# Tuning a minibinder against an octopus enzyme

The target is an inosine triphosphate pyrophosphatase-like protein from Octopus vulgaris: MQTYIGESDLLSMVISENIDLPEYQGTPEDIATLKIKKAFKILKRPVLCEDTSLAFHALGGMPGPYVKWFLDKIGPAGLFKLLEGFESKKATASTIFAFYDGNDIRLFRGDVEGEIVQPRGSSSFGWDPCFRPLCSDKTYGEMTVLEKQAVSHRSAAFNKLKPFLNDLLL

The starting design is an 85-residue minibinder: MPKEFVLVLIIDDDDDEEAEEFFEEIRKLLPGVKSVDEALDALREILFKFGDRSKKSAVFLLFFTADGVEIYDKNGKLLEIFRFR

Predicted structure:
């Protein structure tokens, strides 16, 4: 019977407990940096993590990296209602990939400018229905998978990440 | 220096069926991958499918190397190995 690589009980317990704790506070970059340092300390090998944020300009960048907490409680329609009474509906969707190999932390960020709108589209997950990228008349929720991949903040970040990972693995 | 990295994916584990469904989705993307470049294209699809999931607990660890990908569950148990050759 083969023994699993690494210490499975320790790894599961540390990742589960640490990730369940309140998130670090700060800019998206601060949060990504603190999380990747923690992940490396646990795993002791090169690590990659992803963080996504949705910043409302009228709210000074909130909910930002905390958007998942808002979304879980009030949904995309509730996110739109947060901007009731504000003139600007402008928002920035962002993904940061953080990489750390024990030497240097590397961050790969992609941003998409858009607006928060009344929810549209068939997607019932995430804030996609209330986010319209400026390059399109559609919300992310109205887009096909291929349409969203062509314009999304995650794709913008990944386009920077892929050549780095390719070089790493060669 | 090891030429590898570990992707840490965090999925809401309140629903074991959702975690299994996601695993089945990602394991469909890796068969037939023959190179690092193709593995990174699959990684893009994995990250896309993952990106709208917002809740807790590391559910999967994906070890990418020049030779393949290994997938482990939230308990560190090996679920699958994909070799490029």
């Amino acid at each position: 019977m083969q023994t699993y690589i690494g210490e499975s009980d320790l790894l599961s317990m540390v990742i589960s407990e640490n990730i369940d704790l309140p998130e670090y506070q700060g800019t998206p970059e601060d949060i990504a940096t603190l999380k990747i340092k923690k992940a490396f300390k646990i795993l002791k090998r090169p690590v990659l993590c992803e963080d996504t944020s949705l910043a409302f300009h009228a709210l000074g960048g909130m909910p930002g990296p905390y958007v998942k907490w808002f979304l879980d409680k009030i949904g995309p329609a509730g996110l739109f209602k947060l901007l009731e009474g504000f003139e600007s509906k402008k928002a920035t969707a962002s993904t940061i990939f953080a990489f750390y190999d024990g030497n240097d932390i590397r961050l790969f960020r992609g941003d998409v400018e858009g607006e928060i709108v009344q929810p549209r589209g068939s997607s019932s997950f995430g804030w996609d229905p209330c986010f319209r990228p400026l390059c399109s008349d559609k919300t992310y929720g109205e887009m096909t998978v291929l349409e969203k991949q062509a314009v999304s903040h995650r794709s913008a970040a990944f386009n920077k990440l892929k050549p780095f990972l390719n070089d790493l693995l060669l | 220096m090891p030429k590898e990295f570990v992707l840490v994916l965090i999925i809401d584990d309140d629903d074991d069926e959702e975690a299994e469904e996601f695993f089945e989705e990602i394991r469909k993307l890796l068969p037939g991958v023959k190179s690092v470049d193709e593995a990174l294209d699959a990684l893009r699809e994995i990250l896309f499918k993952f990106g709208d999931r917002s809740k807790k607990s590391a559910v999967f660890l994906l070890f990418f190397t020049a030779d393949g990908v290994e997938i482990y569950d939230k308990n560190g148990k090996l679920l699958e190995i994909f070799r490029f050759r």

The binder's first strand pairs with the target's backbone at Pro46 and Leu48, while its second helix lies along the target's Phe158, Lys162 and Leu165. Both the structures and the effects of mutations are inferred by computation, not measured. Each variant changes the binder and is compared with the reference, the best design up to that point.

## 1. D37L and D41Y

Q: What happens when two aspartates in the binder's second helix become leucine and tyrosine?

A: A large loss is predicted. Both aspartates form salt bridges with the target's Lys162, which neither replacement can do. The variant cannot be placed reliably on the target, so lost charge pairing is only a plausible cause.

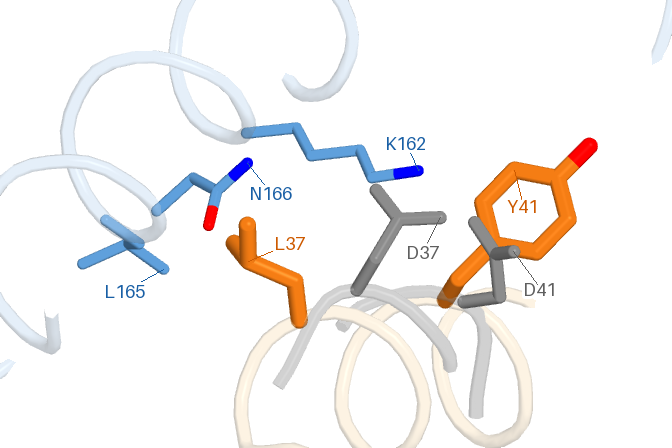
D37L and D41Y laid onto the reference pose near Lys162 and Asn166, with old side chains gray, new ones orange and target residues blue. Throughout, dashed lines are the polar contacts of just the one model drawn; the text counts only contacts that most of the models share.

## 2. F5L and L7M

Q: How does the first strand take to different hydrophobic side chains?

A: This variant ranks far worse. The binder's Phe5 nestles among the target's Pro46, Leu48, Leu165, Leu168 and Leu169, and its Leu7 rests on Leu48. Leu5 and Met7 only graze the target, and the binder shifts. Leucine may be too small to replace the ring, though Met7 could share the blame.

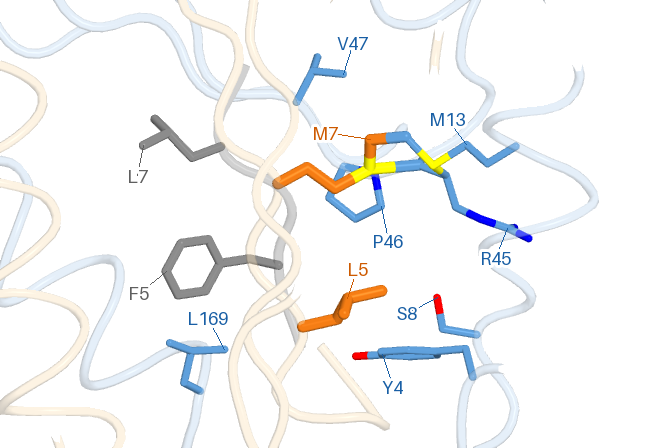
F5L and L7M near the target's Pro46 and Leu169, with the old binder laid onto the new pose.

## 3. A58S and L78Q

Q: What do two more polar loop residues bring?

A: They are expected to hurt. Neither original residue has a steady contact, and of the replacements only Gln78 brushes the target, at Glu7. The binder's Asp52 trades its salt bridge with the target's Lys148 for contact with Thr52, but the cause of the loss is unclear.

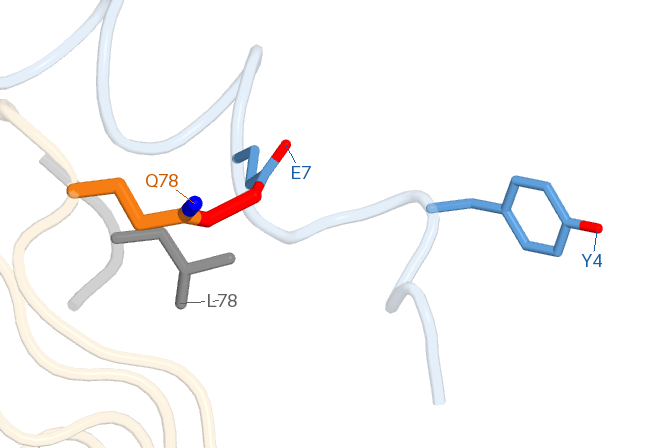
L78Q with the target's Tyr4 and Glu7.

## 4. S54Y and F64M

Q: What if a loop gains an aromatic ring and the second strand gives one up?

A: The variant is predicted to bind worse. Tyr54 reaches the target's Lys68, where serine had no lasting contact, and Met64, like the phenylalanine before it, stays peripheral. Contacts appear near the target's N-terminus while the binder's Phe63 leaves the target's Arg45. Added contacts need not mean a better fit.

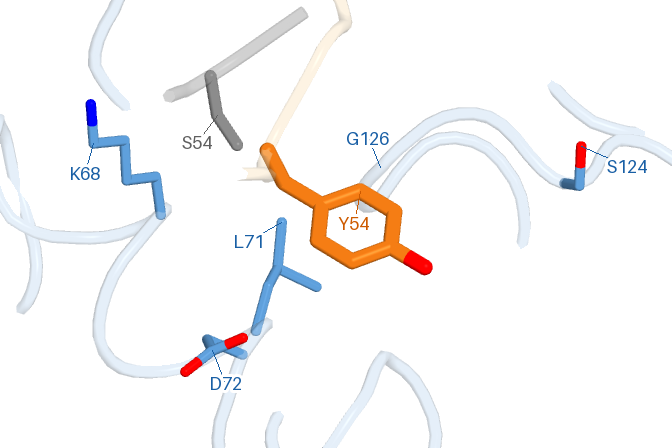
S54Y with the target's Lys68, Leu71 and Asp72.

## 5. D37E and R44Y

Q: How does the second helix respond to a longer acid and a tyrosine?

A: The ranking is essentially unchanged, although the pose shifts. Glu37 keeps the salt bridge to the target's Lys162. Tyr44 preserves arginine's hydrogen bond to the target's Ser155 and its contact with Phe158, and leans on Gln149 instead of bonding to its backbone. Each seems to cover much of the old job, and the reference stays.

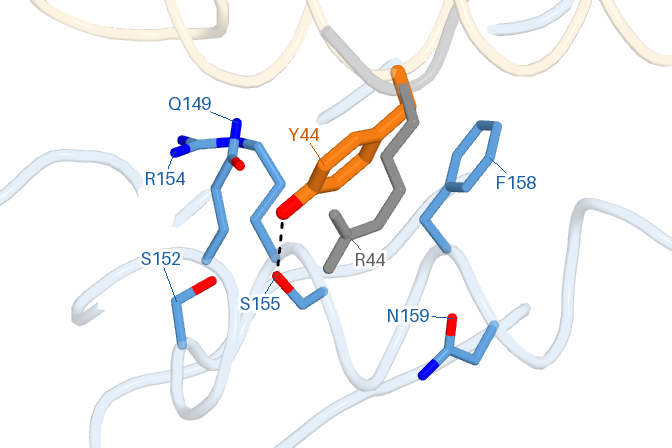
R44Y with the target's Gln149, Ser155 and Phe158.

## 6. L47Y and F50E

Q: What about tyrosine and glutamate late in that helix?

A: Affinity is expected to fall sharply. The binder's Leu47 sits against the target's Phe97 and Phe158, and its Phe50 skims the target's Glu50. Tyrosine might crowd the rings, or the new glutamate might repel the target's, but no trustworthy pose emerges to test either idea.

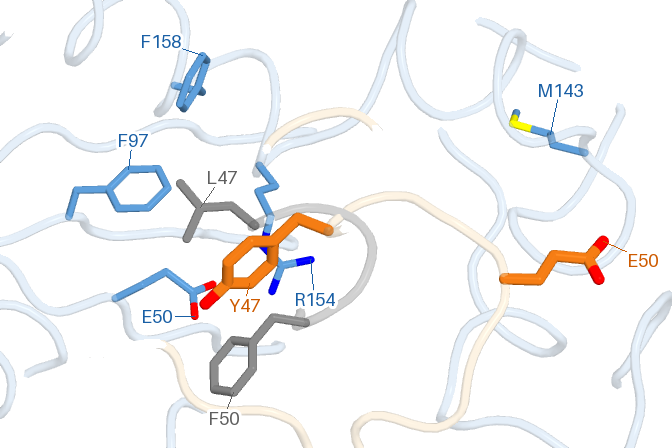
L47Y and F50E with the target's Glu50, Phe97 and Phe158.

## 7. F48D and D52K

Q: What follows from adding an acid at 48 and reversing the charge at 52?

A: The pair ranks worse. The binder's Phe48 covers the target's Val145, Lys148 and Gln149, whereas Asp48 hydrogen-bonds to Gln149 and pairs with Arg154. Lys52 forfeits aspartate's salt bridge to the target's Lys148. The new polar links apparently do not repay what is lost.

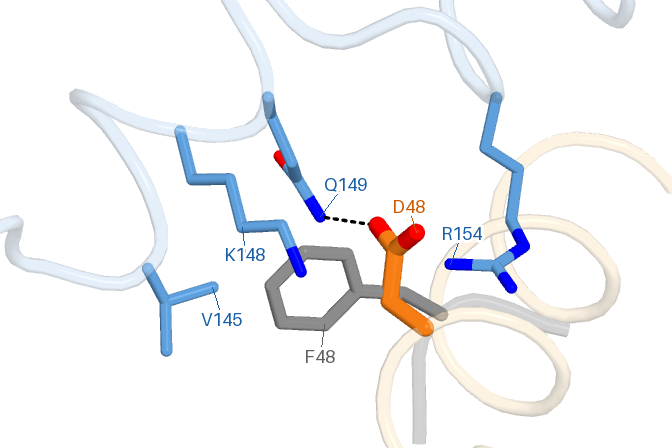
F48D with the target's Val145, Lys148, Gln149 and Arg154.

## 8. D41Y and A58D

Q: How does D41Y fare with a different partner?

A: It is predicted to bind much worse. Tyr41 loses the salt bridge to the target's Lys162 and finds nothing in return, while position 58 remains out of steady contact. Two large losses now share D41Y, suggesting that this acid matters, though it is never changed alone.

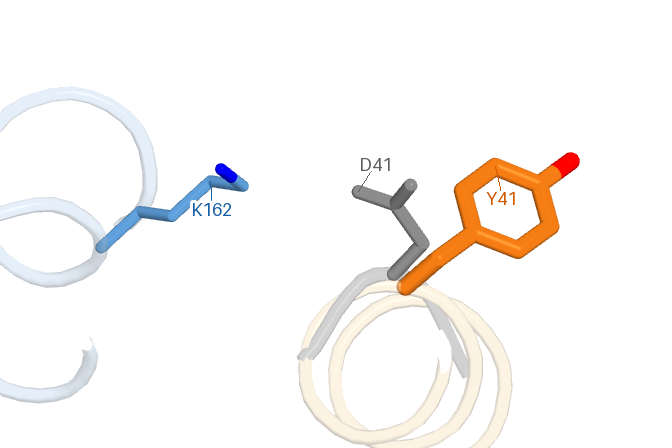
D41Y with the target's Lys162.

## 9. A58P and V59G

Q: What do proline and glycine do at the start of the second strand?

A: They bring a predicted gain, and this variant becomes the reference. Pro58 meets the target's Ile19, which alanine did not, while position 59 still makes no steady contact. The pose shifts: the binder's Lys74 forms a backbone hydrogen bond with Ile19, and its Asp52 leaves the target's Lys148 for the backbone of Thr52. Rigid proline beside flexible glycine may reshape the loop to suit this surface.

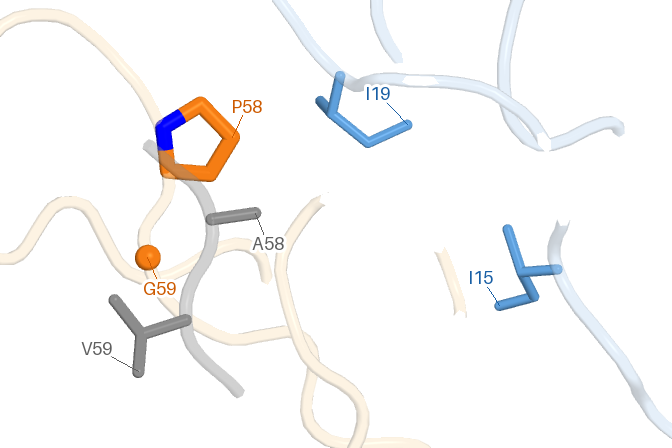
A58P and V59G with the target's Ile15 and Ile19.

## 10. L47I and Y72P

Q: What comes of a leucine isomer in the helix and a proline in the third strand?

A: The result ranks far below the new reference. Ile47 keeps the target's Phe97 but trades Phe158 for Glu50. Pro72 still touches the target's Ile15 and adds Leu11, yet the nearby backbone bond from the binder's Lys74 to the target's Ile19 disappears. Proline lacks a backbone NH and may distort the strand, so isoleucine cannot be singled out.

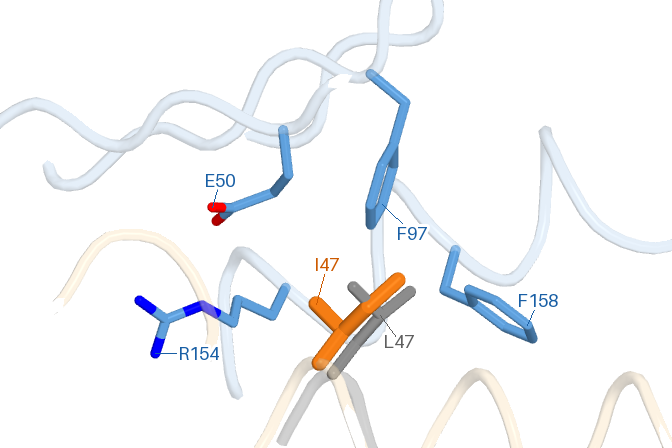
L47I with the target's Glu50, Phe97 and Phe158.

## 11. D67V and L78A

Q: What is the effect of valine and alanine in two loops?

A: They are expected to reduce affinity greatly. Neither original residue holds the target steadily, and Ala78 merely brushes its Gln2 and Leu11. The binder's Glu4 loses the target's Pro46 and its Asp52 changes partners. The mutated positions' contacts do not explain the loss; an effect on the binder's fold is possible.

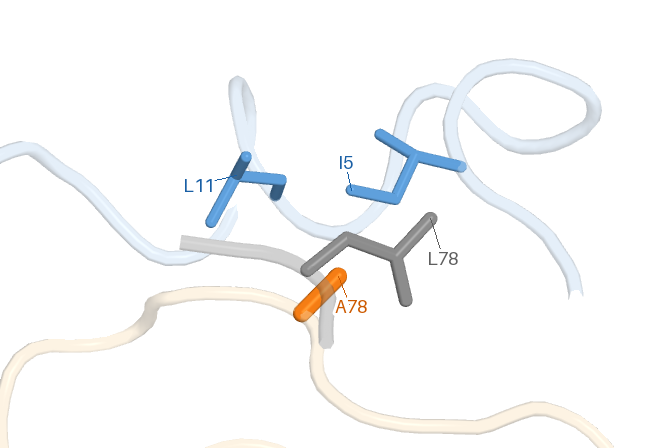
L78A with the target's Ile5 and Leu11.

## 12. V8W and I81F

Q: How do bigger aromatic residues fare in the first and fourth strands?

A: The variant ranks worse. Trp8 keeps valine's backbone bond to the target's Leu48 and contact with Cys49, and also reaches Leu21, Ala39, Ile42 and Leu43. Position 81 stays off the interface. The binder's Leu61 and Lys74 both lose the target's Ile19, so the bulky ring may push its neighbours away.

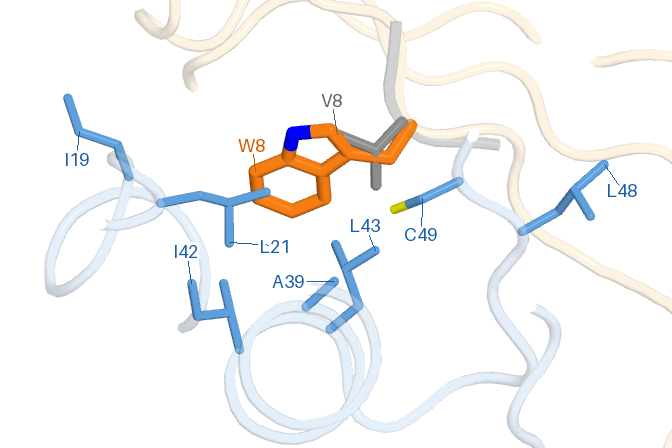
V8W with the target's Leu21, Ala39, Ile42, Leu43 and Cys49.

## 13. L43M and N75D

Q: What about methionine in the second helix and aspartate in a loop?

A: These are expected to enhance affinity, and both are carried into a new reference. The binder's Met43 keeps leucine's contact with the target's Phe158 and extends to Leu48, while Asp75, like asparagine, only skims the surface. The binder's Asp37 also gains a hydrogen bond to the target's Asn166. Flexible methionine may fill the hydrophobic space better, though its share is not isolated.

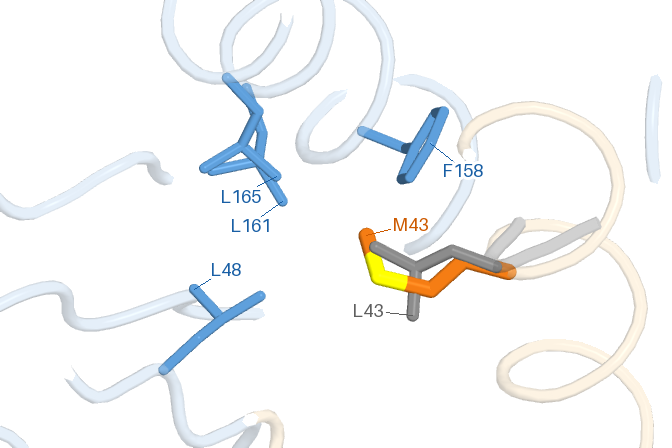
L43M with the target's Leu48, Phe158, Leu161 and Leu165.

## 14. D37K and K77F

Q: What if position 37 gains a lysine and position 77 gives one up?

A: The variant is predicted to bind far worse. Asp37 pairs with the target's Lys162 and hydrogen-bonds to Asn166; Lys37 loses both and brings positive charges together. That repulsion is a likely contributor, and Phe77's new contacts with the target's Gln2 and Tyr4 do not rescue the design.

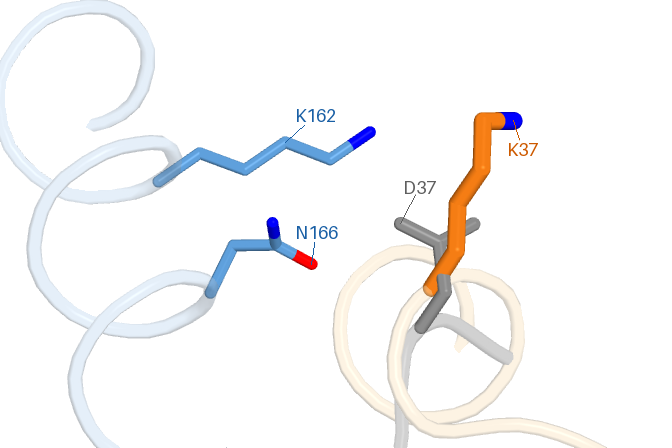
D37K with the target's Lys162 and Asn166.

## 15. D37S and S54P

Q: How does serine at 37 fare, with proline at 54?

A: This is a predicted loss. Ser37 hydrogen-bonds to the target's Lys162 but gives up the salt bridge and the link to Asn166. Pro54 presses on the target's Lys68, which serine only brushed. Of the replacements at 37, only glutamate appears in a variant that holds level, pointing to a preference for negative charge.

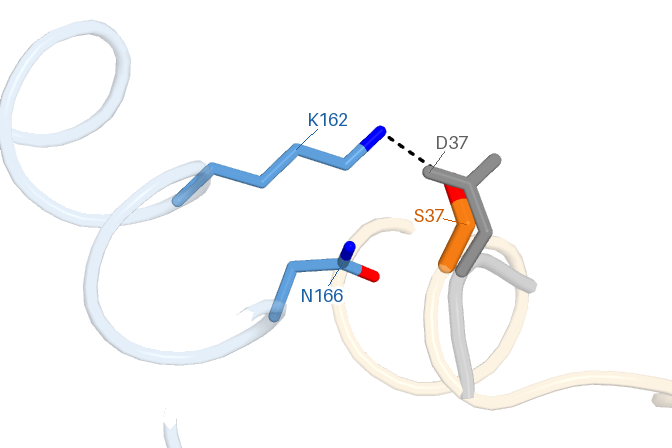
D37S with the target's Lys162 and Asn166.

## 16. V8I and K77N

Q: What do isoleucine at 8 and asparagine at 77 change?

A: The variant ranks about level, so the reference is kept. Ile8 retains the backbone bond to the target's Leu48 and exchanges Cys49 for Leu21, Ala39, Leu43 and Val47. Position 77 has no stable contact either way. Modest growth at 8 seems tolerated, without an evident reward.

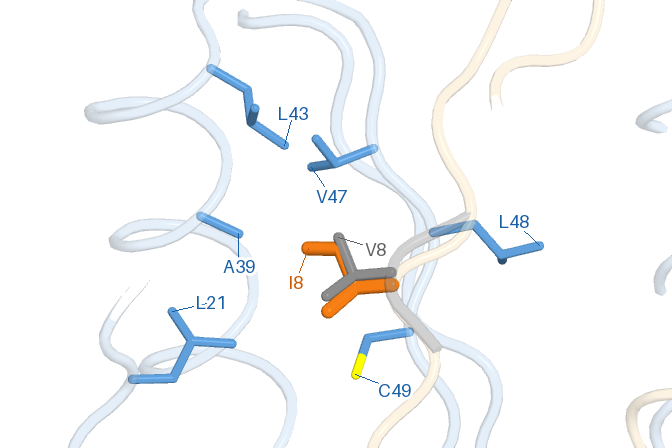
V8I with the target's Leu21, Ala39, Leu43 and Val47.

## 17. D52Q and A66G

Q: What happens with glutamine and glycine in two loops?

A: They are expected to hurt considerably. In the reference, the binder's Asp52 forms a salt bridge with the target's Lys68 and bonds to the backbone of Thr52, despite lying near the acidic Glu50. Gln52 is left with hydrogen bonds to Lys68. Position 66 grazes the target's Leu169 as before. Lost charge pairing may matter, as may glycine's extra flexibility.

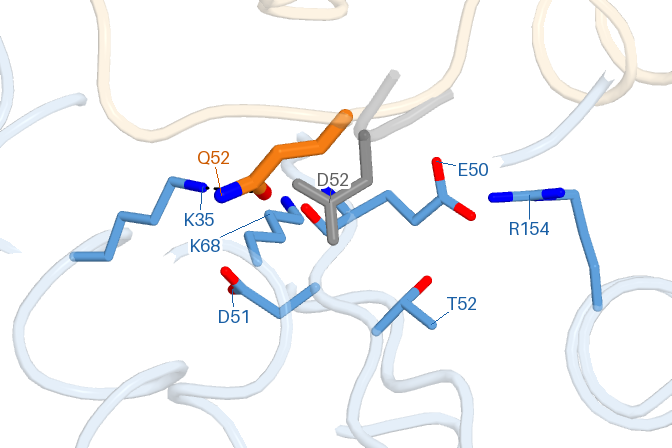
D52Q with the target's Glu50, Thr52 and Lys68.

## What this target wants

The best design is variant 13, which carries L43M, A58P, V59G and N75D and ranks better than the start: MPKEFVLVLIIDDDDDEEAEEFFEEIRKLLPGVKSVDEALDAMREILFKFGDRSKKSPGFLLFFTADGVEIYDKDGKLLEIFRFR

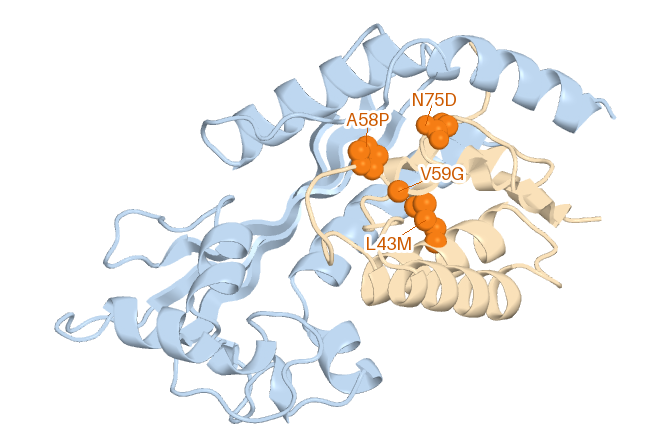
The final complex, with the target pale blue, the binder pale orange and side chains that differ from the start as orange spheres.

Because mutations come in pairs, individual preferences remain inferences. The predictions favor a first strand paired with the target's Pro46 and Leu48, with a large hydrophobic ring at binder position 5 and valine or isoleucine at 8. In the second helix, they favor methionine at 43 and leucine at 47 against the target's Phe158, and phenylalanine at 48 over its Val145. Position 44 appears to accept arginine or tyrosine, both of which hydrogen-bond to the target's Ser155.

Around this core, the predictions favor acids at binder positions 37 and 41 facing the target's Lys162, aspartate at 52 near its Lys68, and the Pro58–Gly59 pair beside its Ile19. They argue against removing or reversing those charges, tryptophan at 8 and proline within the third strand. Loop positions such as 54 and 78 also call for caution, since every variant that alters them ranks worse, even when it adds contacts.